# A nanobody against the helix and loop face of an antibiotic biosynthesis monooxygenase

This site asks a binder to handle several kinds of chemistry at once. A helical stretch sets charged and polar side chains beside hydrophobic ones, then runs into a proline-containing loop and a strand whose backbone offers hydrogen bonds. The problem is to cover the nonpolar surface without leaving the neighbouring polar groups short of partners.

The target is an antibiotic biosynthesis monooxygenase from Gammaproteobacteria, or possibly one domain of it: MNDTMQHHHVTLIPRGNKVTETYELLLQCAKQVSLKKNENGPISWCASYDENKKHFFVDALFPSQEAVEFHQKNLKPILENASELITAPPETIVRHVFSTAP

The starting binder is a nanobody (VHH): EVQLVESGGGLVEAGGSLRLSCVASGLTFSSYAMAWFRQVPGQEREFVSHINKYDIFPYYADSVKGRFTISRDNAKNAMYLQMNELKPDDTAVYYCAAELSTGSGDVSAGAFDFWGQGTQVTVSS

Co-folded model of the target and the binder:
């Protein structure tokens, strides 16, 4: 149970004048995830944008809680100043993954 | 029994600094998001700052951005608020609050399960 695969669904709601900067922040996050892919962190990580809601989403799969903790430390320097870009702390929904397919 | 105990409040001149601490007991601290709120008599509690259980993504009310820094030390069951460039408008009772970290992003006072008793911060002009 403790090391079961987790899906994280994260919502970021940019301030009205900060959509571009939020997009660029998420590109920085993607680059950093990629740089560390052979050490630890998510199996997959993607960011997307809903034009109707004006929300950004991140969806990531983690093989264990240890991978989640590595990922959080990995992105911490990038996220330190993200408060000014978004209207509230990111919403994160975590689910236990019982099945995957390629 | 869950307890959150704030300390570090006091009287300080405008432009000065204070560091607040919140020490928690009776809960698995590393499973909780932590926040600071403040209250002036006759007003509702005002959100100040929030930090998730991983000590990442510090979030601040606009009125304190750039002047206040939240941090936590899960090994010590403690959360901190470094307050710099204090203004008379920062005068309030400051409360430590905890919620089980579900990731809701909700920083309203109603989202928080446990509260400290508060520490007074007074900023003179």

All structures and binding outcomes here are computational estimates, and none has been measured. Numbering runs sequentially along each chain, without an antibody numbering scheme. Each step modifies the parent sequence, meaning the best design up to that point.

## The CDR2 salt bridge and the CDR3 loop

We begin with D55->N in CDR2. The aspartate forms a salt bridge with target K76, and its backbone hydrogen-bonds to the same residue. What this is predicted to do to binding is weaken it greatly, and the binder can no longer be placed with confidence. Asparagine keeps the size but drops the charge, so the ion pair is probably what matters.

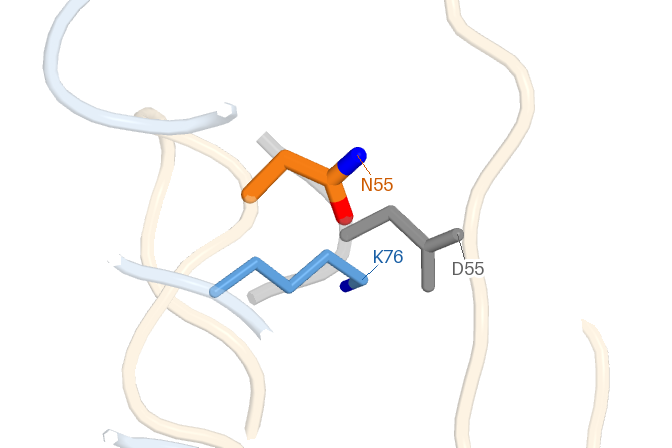
D55->N is shown beside target K76, with the old side chain gray, the new one orange and target residues blue. Only one of the repeated predictions is pictured each time, with dashes for its possible hydrogen bonds; a bond that most other predictions lack is treated as absent in the text.

E99->R reverses the charge of a CDR3 residue that has no stable contact with the target. Per the model, binding moves neither up nor down to any real extent. The arginine finds no partner on the target either, and the parent keeps E99.

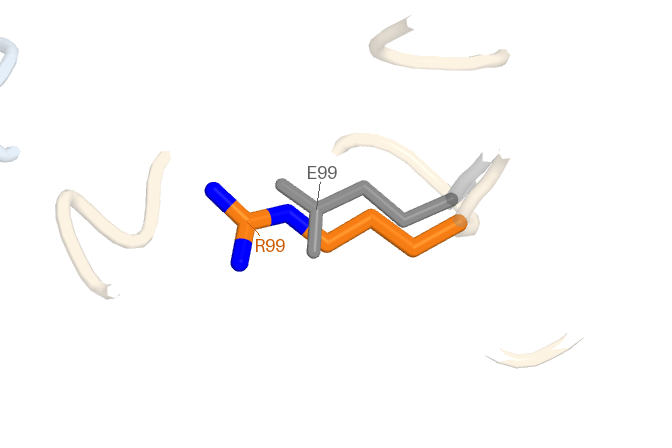
E99->R is shown with no target residue near enough to draw.

D106->S changes another CDR3 residue without a stable target contact. As a binder, the variant is presumably far inferior to the parent, since the model cannot settle on a binding orientation. The contacts do not explain this, though the aspartate may help hold the loop in shape.

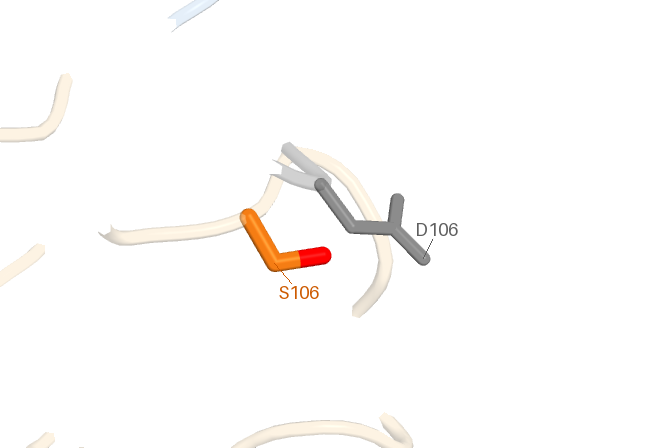
D106->S is shown with no target residue within drawing range.

In S104->N + G105->D, the serine only grazes target E91, while the glycine lies lightly against target A88, P89, P90 and E91. The predicted effect is a severe weakening, with no reliable complex. An aspartate here could crowd the target loop or repel E91, but the two substitutions cannot be judged separately.

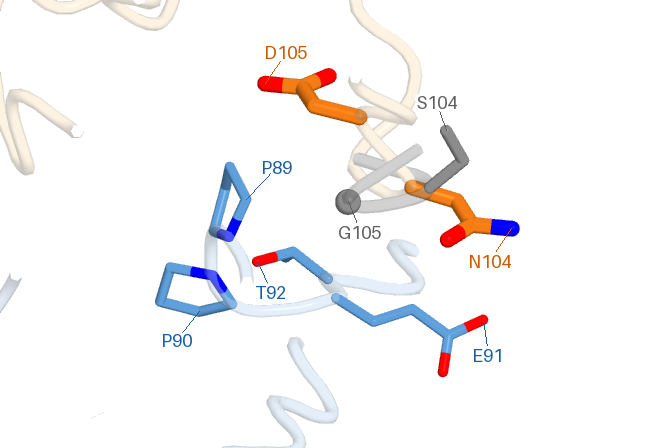
S104->N + G105->D is overlaid on the parent's pose, near target P89, P90, E91 and T92.

F57->I + G103->P alters both loops. F57 rests against target L79, A82, I86 and P90, and G103 makes a backbone-to-backbone hydrogen bond with target T92. Modelled binding moves sharply downward, and the placement becomes uncertain. Proline lacks an amide hydrogen and restricts the backbone, which could spoil the pairing with T92, although this step does not isolate it.

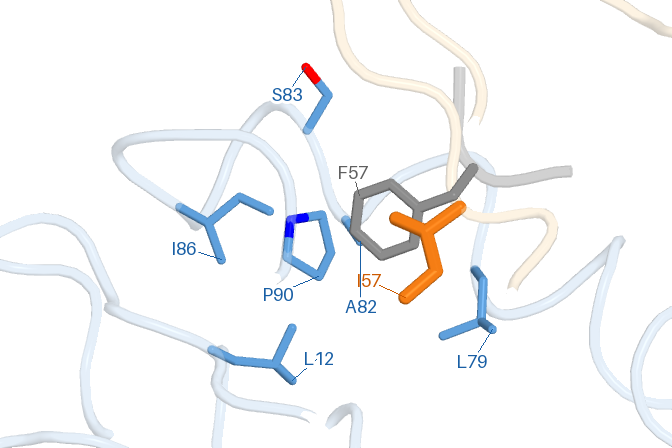
F57->I is shown among target L12, L79, A82, S83, I86 and P90.

S104->F + G105->A returns to the serine and glycine that skim the target between A88 and E91. The variant is expected to bind far worse than the parent, and no dependable arrangement emerges. Both pairs tried here add bulk and remove the glycine, suggesting that this turn has little room or needs glycine's backbone freedom.

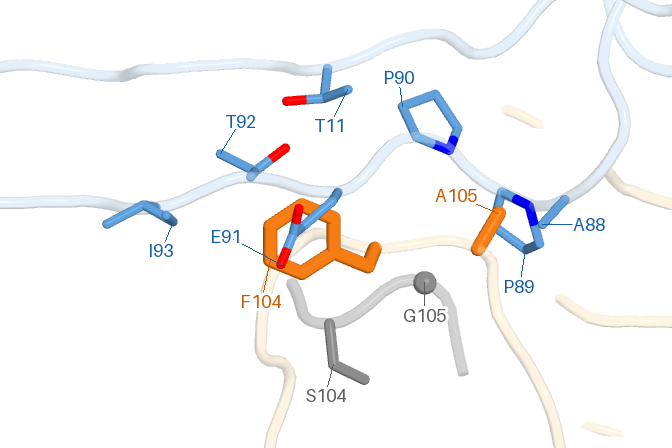
S104->F + G105->A is superposed on the parent's pose, beside target T11 and A88 through I93.

S101->D puts a charge on a CDR3 residue with no persistent target contact. What it does to predicted binding is strengthen it, and the variant becomes the parent sequence. The aspartate gains no target partner, and binder Y54 actually loses its contact with target V68. Any benefit is likely indirect, through loop shape or overall electrostatics.

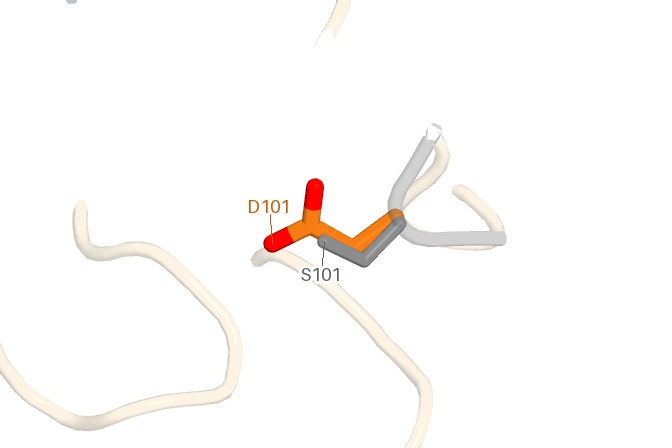
S101->D is shown without target residues, as none lies close enough.

## The helical face and its surroundings

P58->K replaces a CDR2 proline that leans on target E80. Per the model, binding falls steeply, and the complex is no longer well defined. A lysine near a glutamate looks attractive on paper, but the proline's restraint on the CDR2 backbone may be worth more than a possible ion pair.

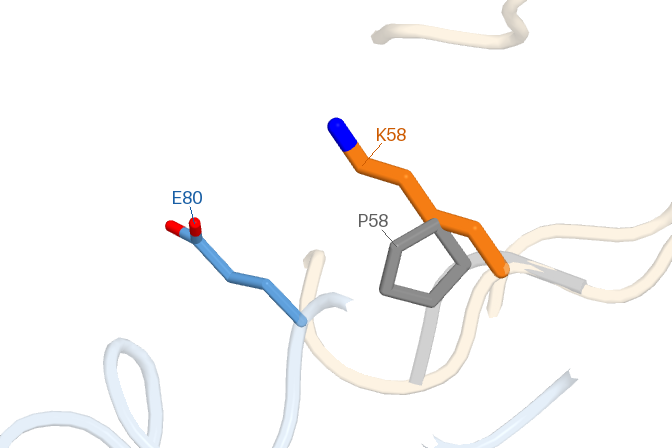
P58->K is shown next to target E80.

E99->R now comes up on the parent carrying D101, where the glutamate still has no lasting target contact. This time the variant is predicted to be superior, and it is carried forward. R99 makes no stable contact itself, but binder Y54 regains target V68 and the backbone of binder G105 hydrogen-bonds to target E91. The same substitution was neutral beside S101, so the arginine may be balancing the added negative charge and settling CDR3.

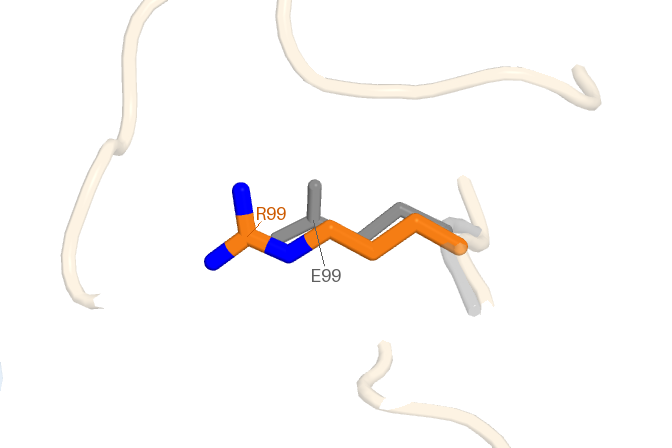
E99->R is shown in the D101 background, with no target residue close enough to include.

Y54->M + F57->Y changes two CDR2 aromatics. Y54 hydrogen-bonds to target Q65 and lies across V68, E69 and Q72, while F57 covers target L79, A82, I86 and P90. The computed effect is to weaken binding. M54 touches target Q72 and T92, and Y57 touches V10, L79 and P90. The backbone hydrogen bonds from binder D55 to target K76 and from binder G105 to target E91 also disappear. The binder seems to sit differently, and either substitution could be responsible.

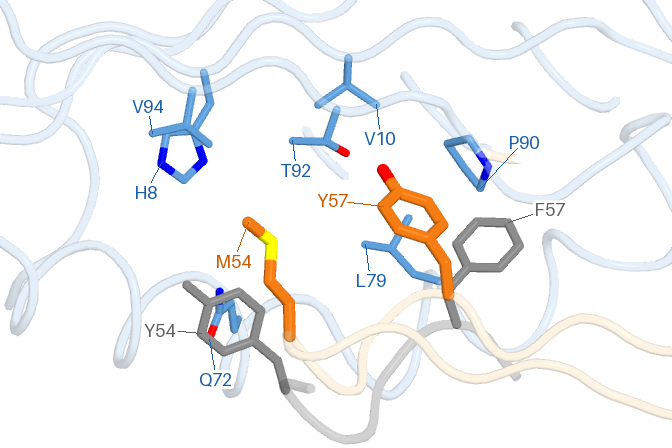
Y54->M + F57->Y is shown with target H8, V10, Q72, L79, P90, T92 and V94.

Y59->L replaces a tyrosine that lies along target S83 and I86 through P89. In the parent it hydrogen-bonds to target R15 and to the backbone of I86, T87 and A88. Predicted binding drops a long way, leaving no trustworthy model of the complex. Leucine remains hydrophobic but has neither the flat ring nor the hydroxyl, and this loop probably uses both.

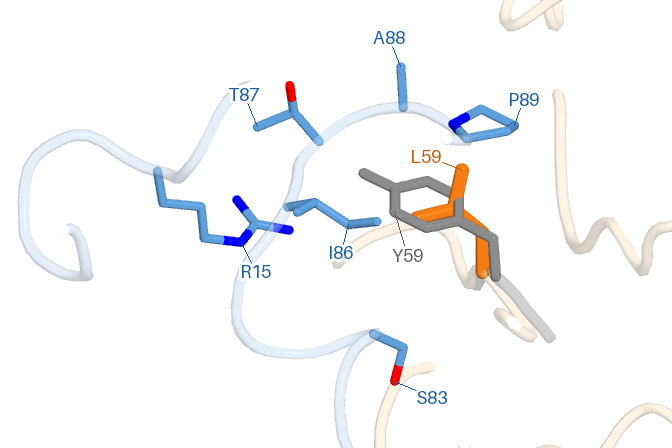
Y59->L is shown against target R15, S83, I86, T87, A88 and P89.

D55->W + F57->I replaces the aspartate paired with target K76 and the phenylalanine over the L79 patch. The variant is modelled as far inferior to the parent. W55 merely rests against K76, and I57 reaches only L79 and P90. Binder Y54 trades target Q65 and E69 for H8 and T92, and binder I56 loses K76. Given the result with asparagine at 55, the missing salt bridge is the likelier cause.

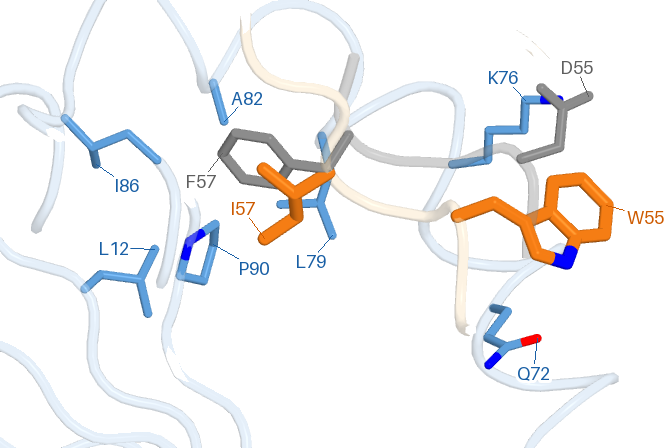
D55->W + F57->I is shown with target L12, Q72, K76, L79, A82, I86 and P90.

Y59->R again replaces the tyrosine that lines the target loop and bonds to its backbone and to R15. It is predicted to weaken binding drastically, with no credible docking. Arginine can donate hydrogen bonds, but it is flexible and would bring a positive charge near target R15. With leucine also ineffective, neither hydrophobicity nor polarity alone appears sufficient.

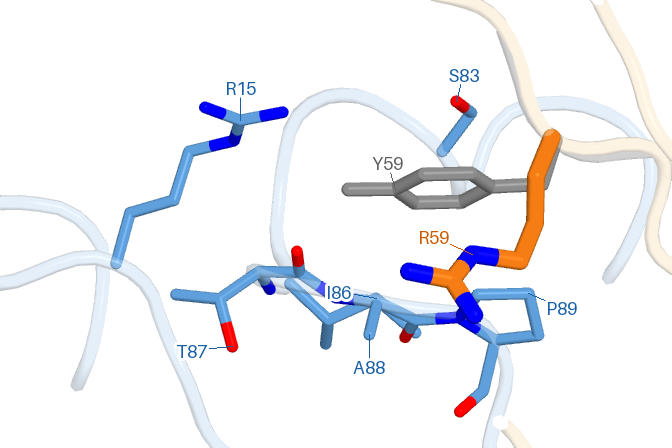
Y59->R is laid onto the parent's pose, near target R15, S83, I86, T87, A88 and P89.

Y54->H puts a smaller ring in place of the tyrosine that spans target Q65, V68, E69 and Q72. Per the model, binding moves downward. The histidine touches and hydrogen-bonds to Q72 alone, and the bond from binder G105 to target E91 is lost. Like methionine, it misses Q65, V68 and E69, which suggests that tyrosine's reach along the helix is useful.

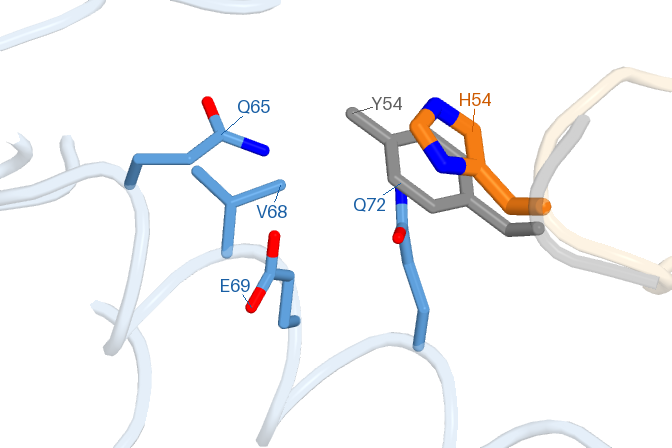
Y54->H is shown beside target Q65, V68, E69 and Q72.

P58->V + S104->G changes the proline against target E80 and the serine that brushes target P90 and E91. This variant presumably binds far less well than the parent, as its position on the target is unresolved. Both replacements tried for P58 release the proline's backbone constraint, though here a glycine at 104 could also loosen CDR3.

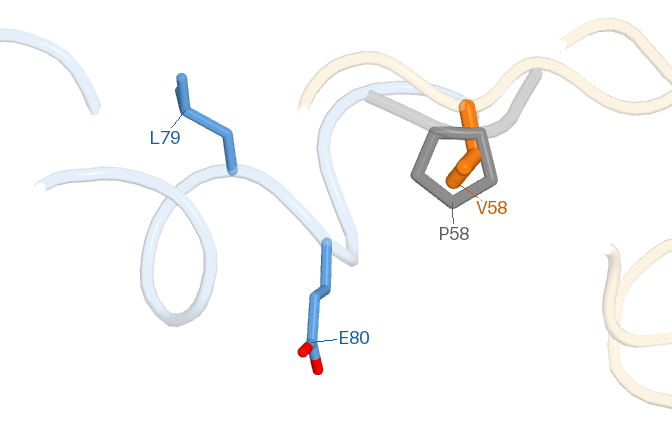
P58->V is shown near target L79 and E80.

## The strand at T92 and the patch around L79

T102->S removes a methyl group from a CDR3 residue that only just reaches target T92. What this does to predicted binding is leave it about as it is. Serine makes the same faint contact, so the methyl seems to contribute little, and the parent keeps its threonine.

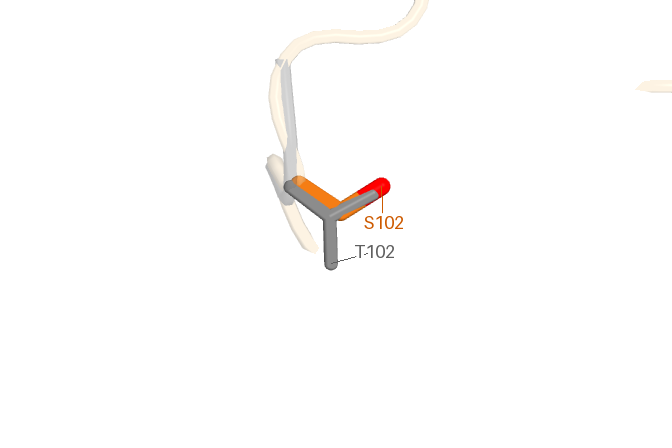
T102->S is shown with no target residue close enough to be drawn.

I56->V + F57->I trims two adjacent CDR2 side chains. I56 sits against target Q72 and K76, and F57 against target L79, A82, I86 and P90. Modelled binding moves upward, and this becomes the parent sequence. V56 keeps its predecessor's contacts and adds L79, I57 keeps only L79 and P90, and binder P58 no longer touches target E80. The smaller pair may let CDR2 nestle closer around L79, although neither substitution can take the credit alone. Since I57 works in this setting, the earlier losses involving it more likely came from P103 and W55.

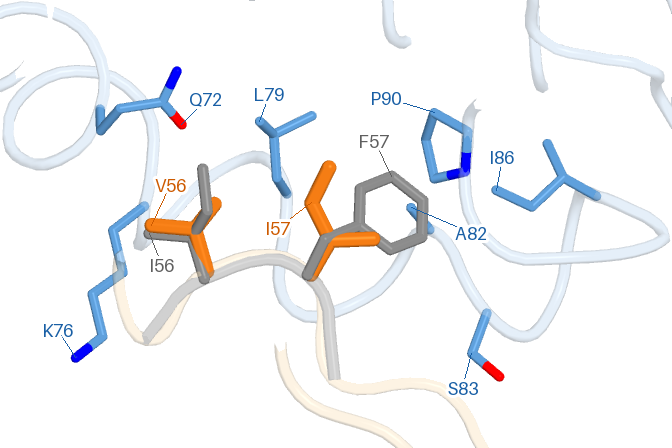
I56->V + F57->I is shown among target Q72, K76, L79, A82, S83, I86 and P90.

G103->D adds a side chain to the glycine whose backbone pairs with target T92. The variant is expected to be far inferior, and the model finds no convincing way to seat it. As with proline, the likely trouble is that this close approach needs glycine's small size and flexibility. Aspartate would also bring a negative charge near target E91.

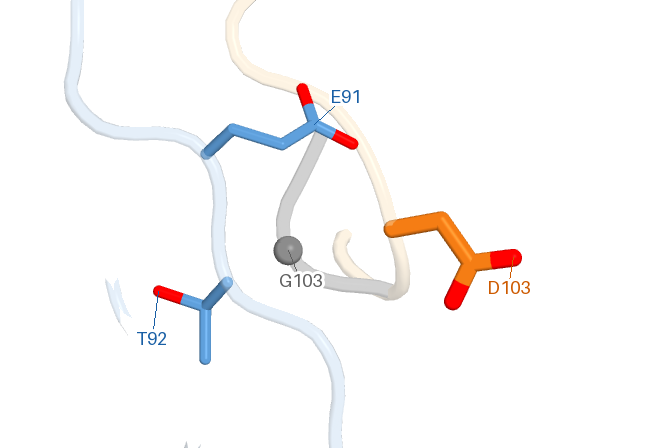
G103->D is overlaid on the parent's pose, beside target E91 and T92.

I57->T + T102->I replaces the isoleucine on target L79 and P90 and the threonine that grazes target T92. The predicted effect is a large loss of binding. T57 retains only P90, and I102 is as marginal a contact as threonine was. Binder P58 regains target E80, but binder Y59 loses its hydrogen bond to target R15. A smaller, polar residue at the hydrophobic patch is the more plausible cause, though I102 is not tested alone.

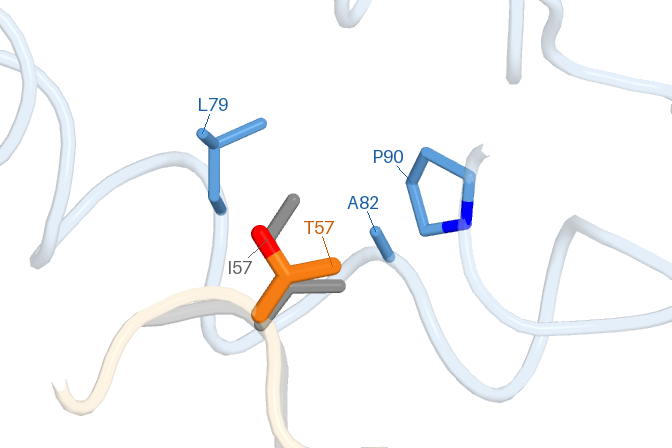
I57->T is shown near target L79, A82 and P90.

## The interface as a whole

The best design carries I56->V + F57->I + E99->R + S101->D. Its interface is modelled with confidence, and it is predicted to bind far better than the starting nanobody.

Its sequence is: EVQLVESGGGLVEAGGSLRLSCVASGLTFSSYAMAWFRQVPGQEREFVSHINKYDVIPYYADSVKGRFTISRDNAKNAMYLQMNELKPDDTAVYYCAARLDTGSGDVSAGAFDFWGQGTQVTVSS

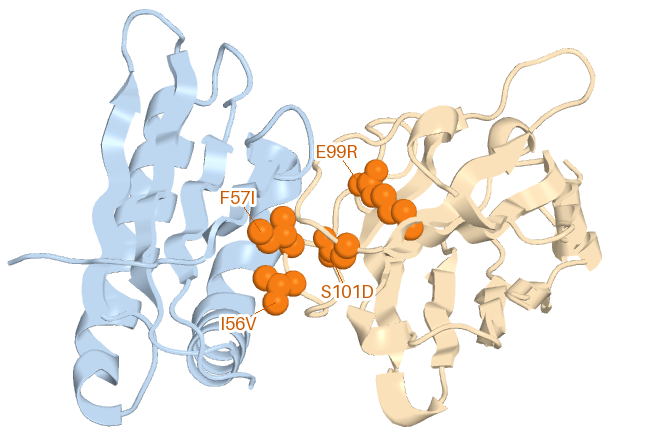
The final complex has the target in pale blue and the binder in pale orange, with side chains that differ from the start as orange spheres.

The predictions favor an interface carried mainly by CDR2. Binder position 59 wants a tyrosine to lie along the target's I86 to P89 loop and hydrogen-bond to its backbone. Position 55 wants an aspartate for target K76, and position 54 a tyrosine that extends to target Q65. Valine and isoleucine at 56 and 57 together suit the patch at target L79 and P90, and proline is best kept at 58, probably for its shape. Binder H50 and V107 on target P89, Y60 on target S83 and D62 on target R15 support the interface but were never varied.

In CDR3, the predictions favor glycines at 103 and 105, whose backbones bond to target T92 and E91, with S104 and D106 retained. They also favor R99 together with D101, although neither has a stable target contact. The changes to avoid are neutralizing D55, replacing Y59 or P58, shortening Y54, adding bulk or charge to the glycine-rich turn and, less certainly, putting a polar side chain at 57.